A lone arginine stands out on this patch of an archaeal thioredoxin, the one charged side chain in a mostly nonpolar site made of a helix and nearby loops. This thioredoxin is our target, and the design facing it is a minibinder of 89 residues.

The target's sequence: MNVVKIFVQDTCPNCPPSKELGKELAKKGLNVEVHNIRTPDGLAESLMHDILSTPSTVVFKNGVKVKSYLGITPKIDELLEALT

The starting binder's sequence: NKIRKLRKRRLKRIKRIYKSLSKEFSEELPGKFEKLEKFLQKLINKLETMSYENFTEEEFRKYVAAAKGFASILRDNGVDFEISEEDLQ

Predicted structure:
Amino acid sequence: MNVVKIFVQDTCPNCPPSKELGKELAKKGLNVEVHNIRTPDGLAESLMHDILSTPSTVVFKNGVKVKSYLGITPKIDELLEALT
Amino acid sequence: NKIRKLRKRRLKRIKRIYKSLSKEFSEELPGKFEKLEKFLQKLINKLETMSYENFTEEEFRKYVAAAKGFASILRDNGVDFEISEEDLQ
């Protein structure tokens, strides 16, 4: 199962591009999870993957983490290549 | 030197914040967020062994972000918890 996990939080000035990235990926039919680290489940998810910064994006291919983008929003083309 | 004093102050303050967070979860919301409390304890243990030399601006800001997450969860569950802006300097 391929999953793109995006970690954001409230009052995060650099997070809007990652939220938009998530919407664009979902439009392309990808499985996208957006996690707010200000919520219990979102914070637990981030800590499970050692994510302490936002925005961050982590790409899983067949249940295995294949790429992470910490503290930045990747370009959509770059992310799609990580899934191929 | 100024950088060493800054890192020592920040590490001391962040440790105090994390220990206060842990206390509030265990006393005010016992058993409600067991998974988060385990992660919180892991972060406290890491901070207790943290060298001042490794507590850079980047590391500090990461721990601050997570602390705000824990504090937000406490507040959403009716537990008043504030992190002073002075402690975040």

Every structure and outcome here is computed, with effects judged by comparing predicted interfaces and nothing measured in the laboratory. Each candidate carries an edit to the template, meaning the best design so far, which at first is the starting binder.

The binder's Phe33 sits in a loop and rests against the target's Pro40. What happens to binding of the target when the binder carries F33M?

Result: Binding probably deteriorates sharply. The candidate cannot be placed on the target with confidence, so there are no new contacts to read. Aromatic rings often stack well on proline, and a flexible methionine may be a poor substitute for that flat face.

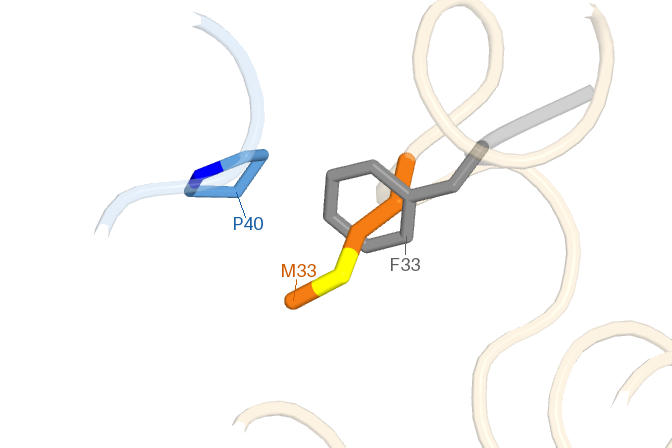
The F33M edit beside the target's Pro40, with the old side chain in gray, the new one in orange and the target residue in blue. The close-ups each come from a single predicted structure, whose polar contacts are dashed; the text follows the consensus of the predictions, so the two can differ.

Ile73, on the binder's third helix, lies against the target's Thr39, Pro40 and Leu43. Does the I73T variant show enhanced affinity over the template?

Result: No, predicted affinity is greatly diminished, and no reliable bound arrangement emerges. Threonine branches as isoleucine does but is shorter and carries a hydroxyl, so it probably covers this largely nonpolar spot less well.

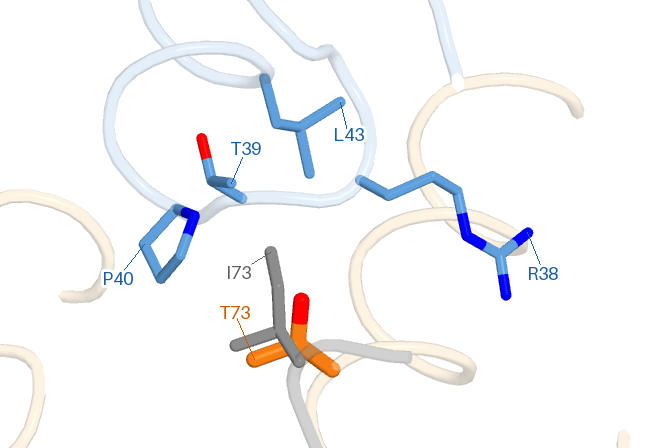
The I73T edit with the target's Arg38, Thr39, Pro40 and Leu43.

The binder has a Leu43 of its own, on its second helix, which only grazes the target's Leu47. Is the L43M variant a weaker or stronger partner for the target?

Result: Stronger, the prediction suggests. The binder's Met43 now settles against the target's Leu47. Methionine is just as much at home in a nonpolar patch but is longer and unbranched, which probably lets it close a gap that leucine leaves open. This candidate becomes the template.

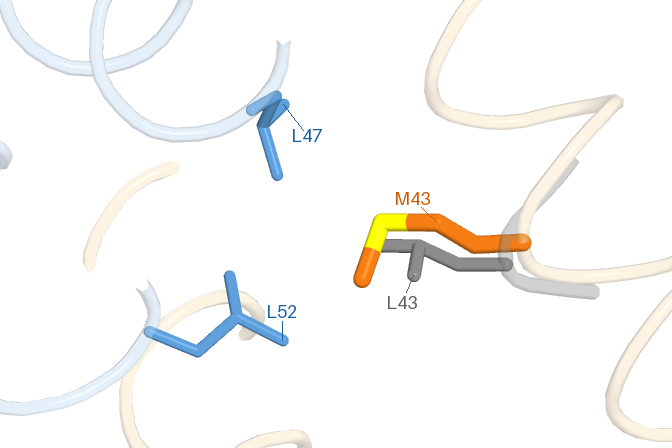
The binder's L43M edit with the target's Leu47 and Leu52.

On the binder's third helix, Ala65 makes faint contact with the target's Ile37 and Leu52. Suppose A65V is introduced into the binder. What happens to its binding?

Result: It is predicted to improve greatly. Val65 still touches those residues only lightly, and it also brushes the target's Gln9. The added methyl groups may fill spare room beside the target's loops, although so modest a change in contacts does not fully explain the size of the gain. The template now carries L43M/A65V.

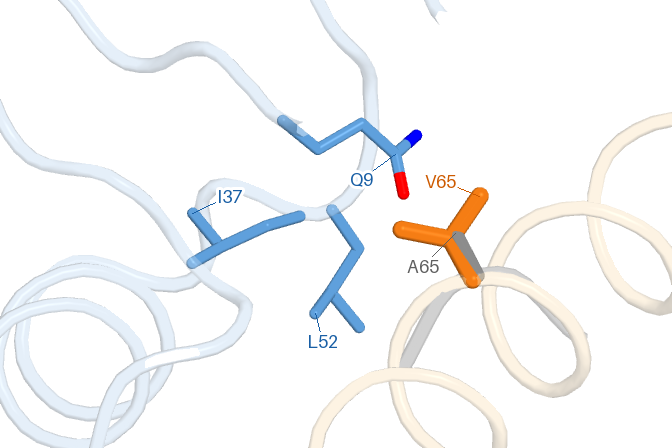
The A65V edit with the target's Gln9, Ile37 and Leu52.

Leu36, on the binder's second helix, nestles among the target's Pro40, Leu43 and Ala44. What happens to binding when the binder carries L36V?

Result: Modelled binding deteriorates severely, and the binder's position becomes uncertain. Valine is still nonpolar, but it is shorter and less favorable in a helix. A likely reading is that this spot depends on leucine's particular reach and shape.

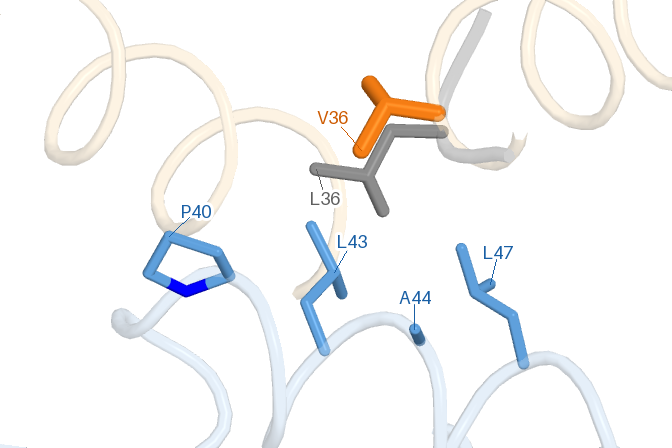
The L36V variant laid onto the template's pose, with the target's Pro40, Leu43, Ala44 and Leu47.

Gly69, on the binder's third helix, is just within reach of the target's Ile37, Arg38 and Leu43. Does the G69V variant show enhanced affinity over the template?

Result: No, computed affinity is much diminished, with no trustworthy model of the complex. Light contact need not mean free space. Glycine may be what lets the helix approach so closely, in which case a valine would hold the two proteins apart.

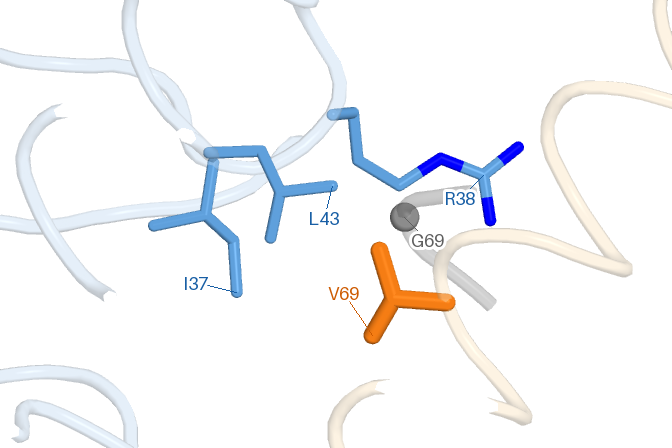
The G69V edit with the target's Ile37, Arg38 and Leu43.

Return to the binder's Ile73 and its seat on the target's Thr39, Pro40 and Leu43. Is the I73F variant a weaker or stronger partner?

Result: Far weaker, it appears from the prediction, which finds no dependable way to dock it. A larger aromatic residue fares poorly here, as the smaller polar threonine does. Together they suggest that isoleucine's size and shape matter along with its nonpolar character.

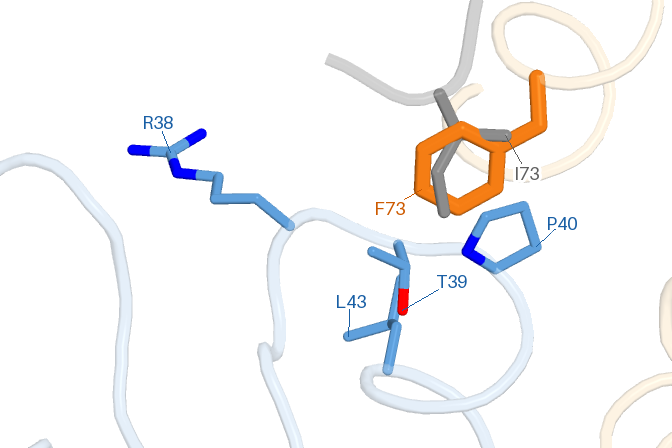
The I73F edit with the target's Arg38, Thr39, Pro40 and Leu43.

The binder's Gly69 has no side chain and only skims the target's Ile37, Arg38 and Leu43. Suppose G69W is introduced. What happens to binding?

Result: It is expected to weaken greatly. Trp69 presses on the target's Ile37, Leu43, Ile51, Leu52 and Ser53. Elsewhere, the binder's Lys35 meets the target's Ala44, while its Ile73 contacts the target's Arg38 and its Asp76 forms a salt bridge with that arginine. However, the binder's Met43 loses the target's Leu47. The bulky ring seems to shift the interface into a poorer fit despite the added contacts, which agrees with valine in suggesting little room here.

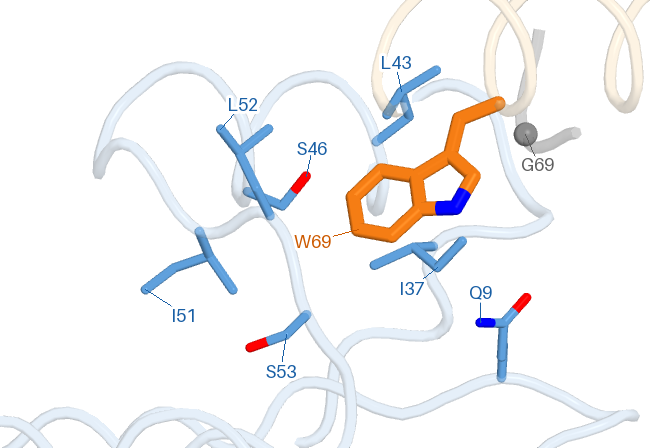
The G69W edit with the target's Gln9, Ile37, Leu43, Ser46, Ile51, Leu52 and Ser53.

Phe39, on the binder's second helix, covers the target's Ala44, Leu47 and Met48. What happens to binding when the binder carries F39R?

Result: Predicted binding deteriorates steeply. Arg39 reaches the same target residues, so the contacts alone do not account for the loss. The likely cause is chemical: a charged group that prefers water now lies on a greasy surface with nothing to pair with.

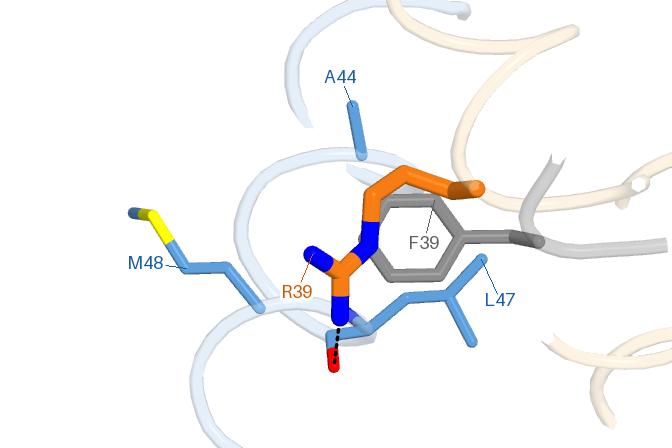
The F39R edit with the target's Ala44, Leu47 and Met48.

Lysine can also replace the binder's Phe39 over the target's Ala44, Leu47 and Met48. Does the F39K variant show enhanced affinity over the template?

Result: No, modelled affinity is heavily diminished. Lys39 keeps only the contact with Leu47. A slender chain with a charged tip presumably cannot shield this patch from water as a broad ring does.

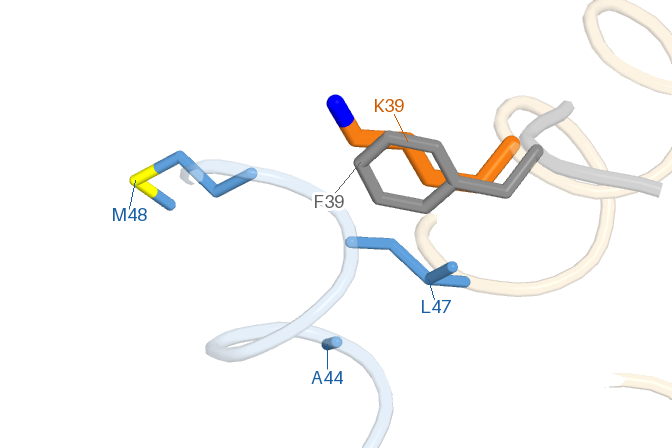
The F39K edit with the target's Ala44, Leu47 and Met48.

Glutamate brings a negative charge to the same place, where the binder's Phe39 meets the target's Ala44, Leu47 and Met48. Is the F39E variant a weaker or stronger partner?

Result: Weaker, by prediction, though the drop is less severe than with arginine or lysine. Glu39 retains the ring's neighbors, but the binder's Ser72 loses contact with the target's Arg38. Since charges of both signs do worse, the patch probably prefers a nonpolar partner.

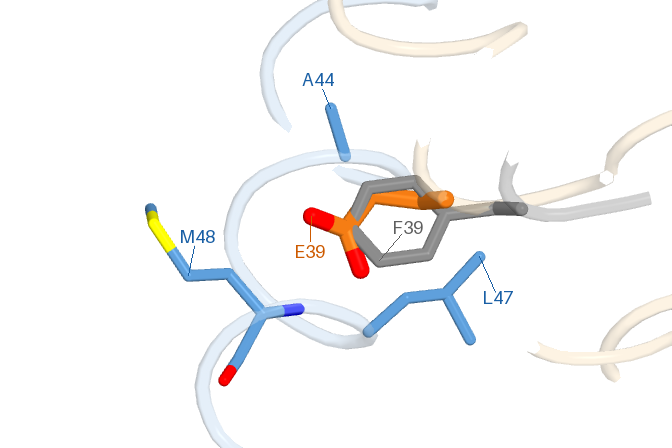
The F39E edit with the target's Ala44, Leu47 and Met48.

From the binder's third helix, Phe70 leans on the target's Leu43 and Leu47. Suppose F70H is introduced. What happens to binding?

Result: It is predicted to weaken a great deal. His70 stays against the target's Leu43 but gives up Leu47. Histidine's ring is smaller and more polar, and so seems less able to span the two leucines.

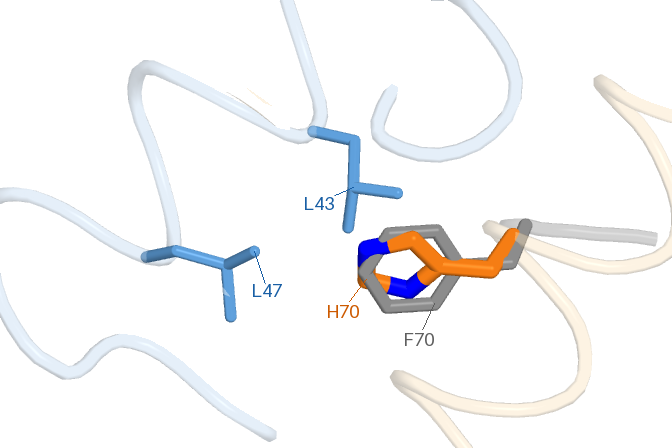
The F70H edit with the target's Leu43 and Leu47.

Ser72, also on the binder's third helix, sits against the target's Arg38. What happens to binding when the binder carries S72N?

Result: Computed binding deteriorates badly. Asn72 still contacts Arg38, the binder's Asp76 gains a salt bridge to that arginine, and the binder's Lys35 reaches the target's Ala44. These contacts do not explain the loss, though the larger side chain may simply fit less comfortably.

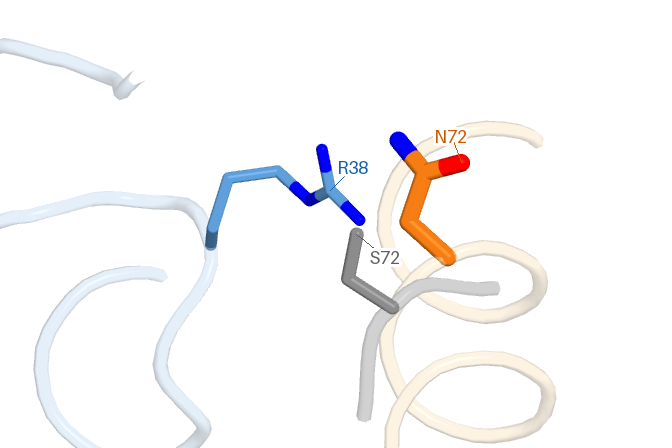
The S72N edit with the target's Arg38.

Back in the binder's loop, Phe33 lies on the target's Pro40. Does the F33D variant show enhanced affinity over the template?

Result: No, expected affinity is diminished. Asp33 hardly reaches the proline, while the binder's Lys35 picks up the target's Ala44. As with methionine, losing the ring against Pro40 is the probable cost.

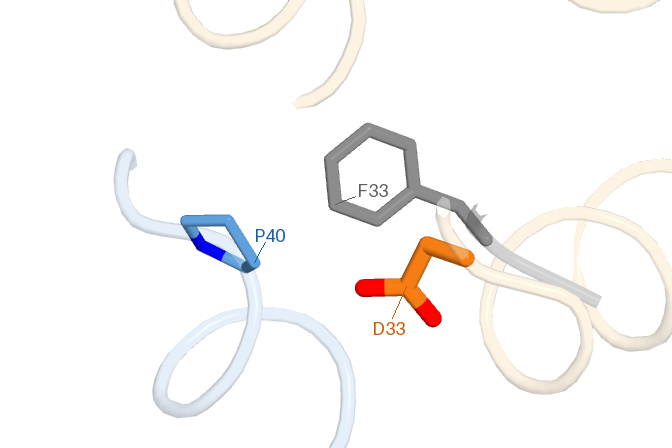
The F33D edit with the target's Pro40.

Lys68, on the binder's third helix, holds its positive charge near that of the target's Arg38. Is the K68N variant a weaker or stronger partner?

Result: Apparently neither, as predicted binding is about level. Asn68 removes the pairing of like charges and touches Arg38 only lightly. Perhaps the repulsion costs little, since flexible side chains can turn toward water. The template keeps Lys68.

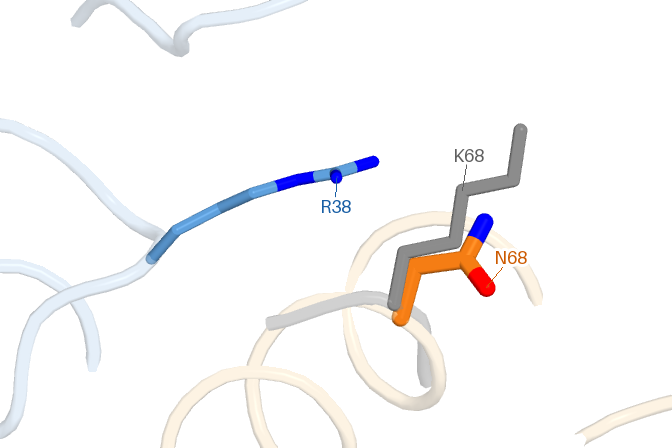
The K68N edit with the target's Arg38.

Consider again the binder's Leu36, in contact with the target's Pro40, Leu43 and Ala44. Suppose L36W is introduced. What happens to binding?

Result: It weakens drastically in the prediction, which yields no convincing complex. Tryptophan is probably too large for a spot where valine seems too short, pointing to a close match between leucine and this part of the target's helix.

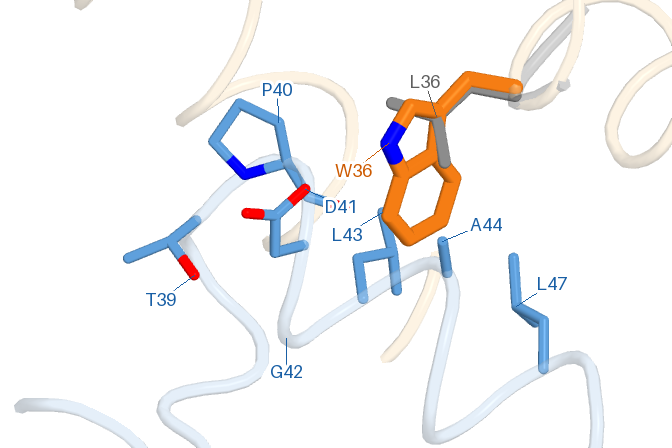
The L36W variant laid onto the template's pose, with target residues including Pro40, Leu43, Ala44 and Leu47.

The binder's Phe70 bridges the target's Leu43 and Leu47. What happens to binding when the binder carries F70R?

Result: Binding is expected to deteriorate greatly, and the candidate's placement is too uncertain to interpret. The leucines offer nothing to offset arginine's charge. Taken with histidine, this suggests that the position needs a large nonpolar side chain.

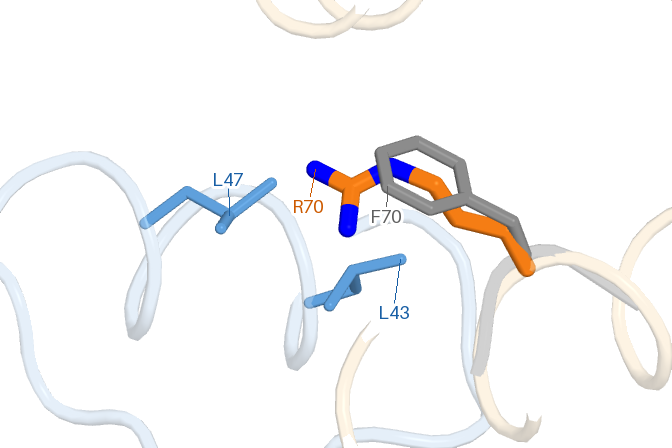
The F70R variant laid onto the template's pose, with the target's Leu43 and Leu47.

Lys62, on the binder's third helix, lies along the target's Leu52. Does the K62W variant show enhanced affinity over the template?

Result: No, predicted affinity is sharply diminished. Trp62 keeps Leu52 and adds the target's Leu47, and the binder's Lys35 meets the target's Ala44. The contacts leave this drop unexplained, though a rigid ring may be harder to accommodate than a pliable lysine.

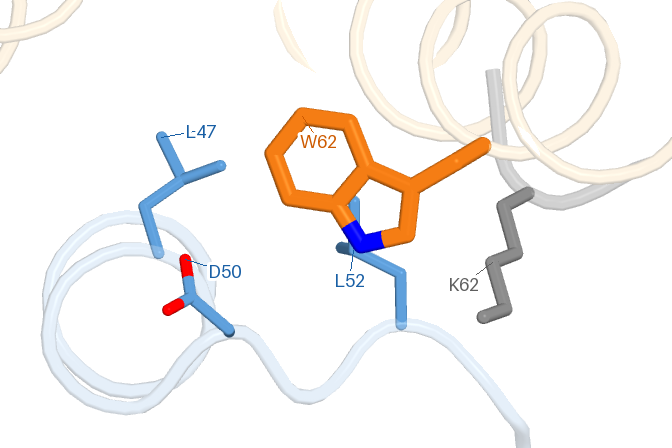
The K62W edit with the target's Leu47, Asp50 and Leu52.

The best design overall is L43M/A65V, which has a confidently modelled interface and is predicted to bind far better than the starting binder.

Its sequence: NKIRKLRKRRLKRIKRIYKSLSKEFSEELPGKFEKLEKFLQKMINKLETMSYENFTEEEFRKYVVAAKGFASILRDNGVDFEISEEDLQ

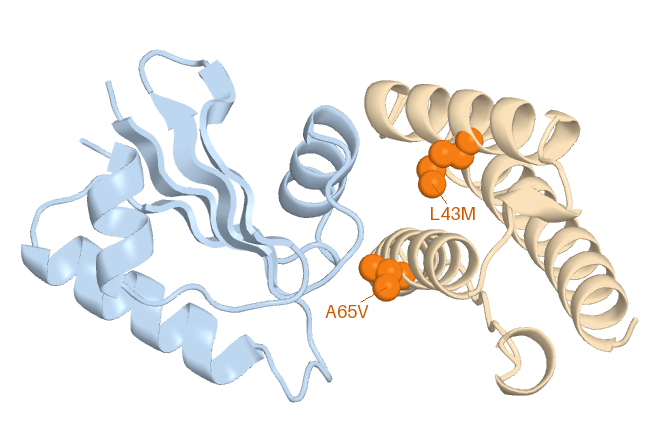
The whole final complex, with the target in pale blue, the binder in pale orange and the side chains changed by L43M/A65V as orange spheres.

For this target, the predictions favor a closely fitted nonpolar surface over the helix that bears its Pro40, Leu43, Ala44, Leu47 and Met48. On the binder, that means aromatic rings at Phe33, Phe39 and Phe70, and medium-sized aliphatic side chains at Leu36 and Ile73. The gains come from modest nonpolar edits where contact is slight: the binder's Met43 reaches the target's Leu47, and its Val65 sits near the target's Gln9, Ile37 and Leu52. Near the target's Arg38, the predictions favor keeping the binder's Gly69 and Ser72 small, while removing the charge of its Lys68 makes little difference.

They disfavor charged or polar replacements for the binder's rings, shrinking or enlarging its Leu36 or Ile73, and tryptophan in place of its Lys62 or Gly69. Extra contacts, even a salt bridge to the target's arginine, do not by themselves bring better predicted binding. What appears to count is a side chain whose size and chemistry match the surface it faces.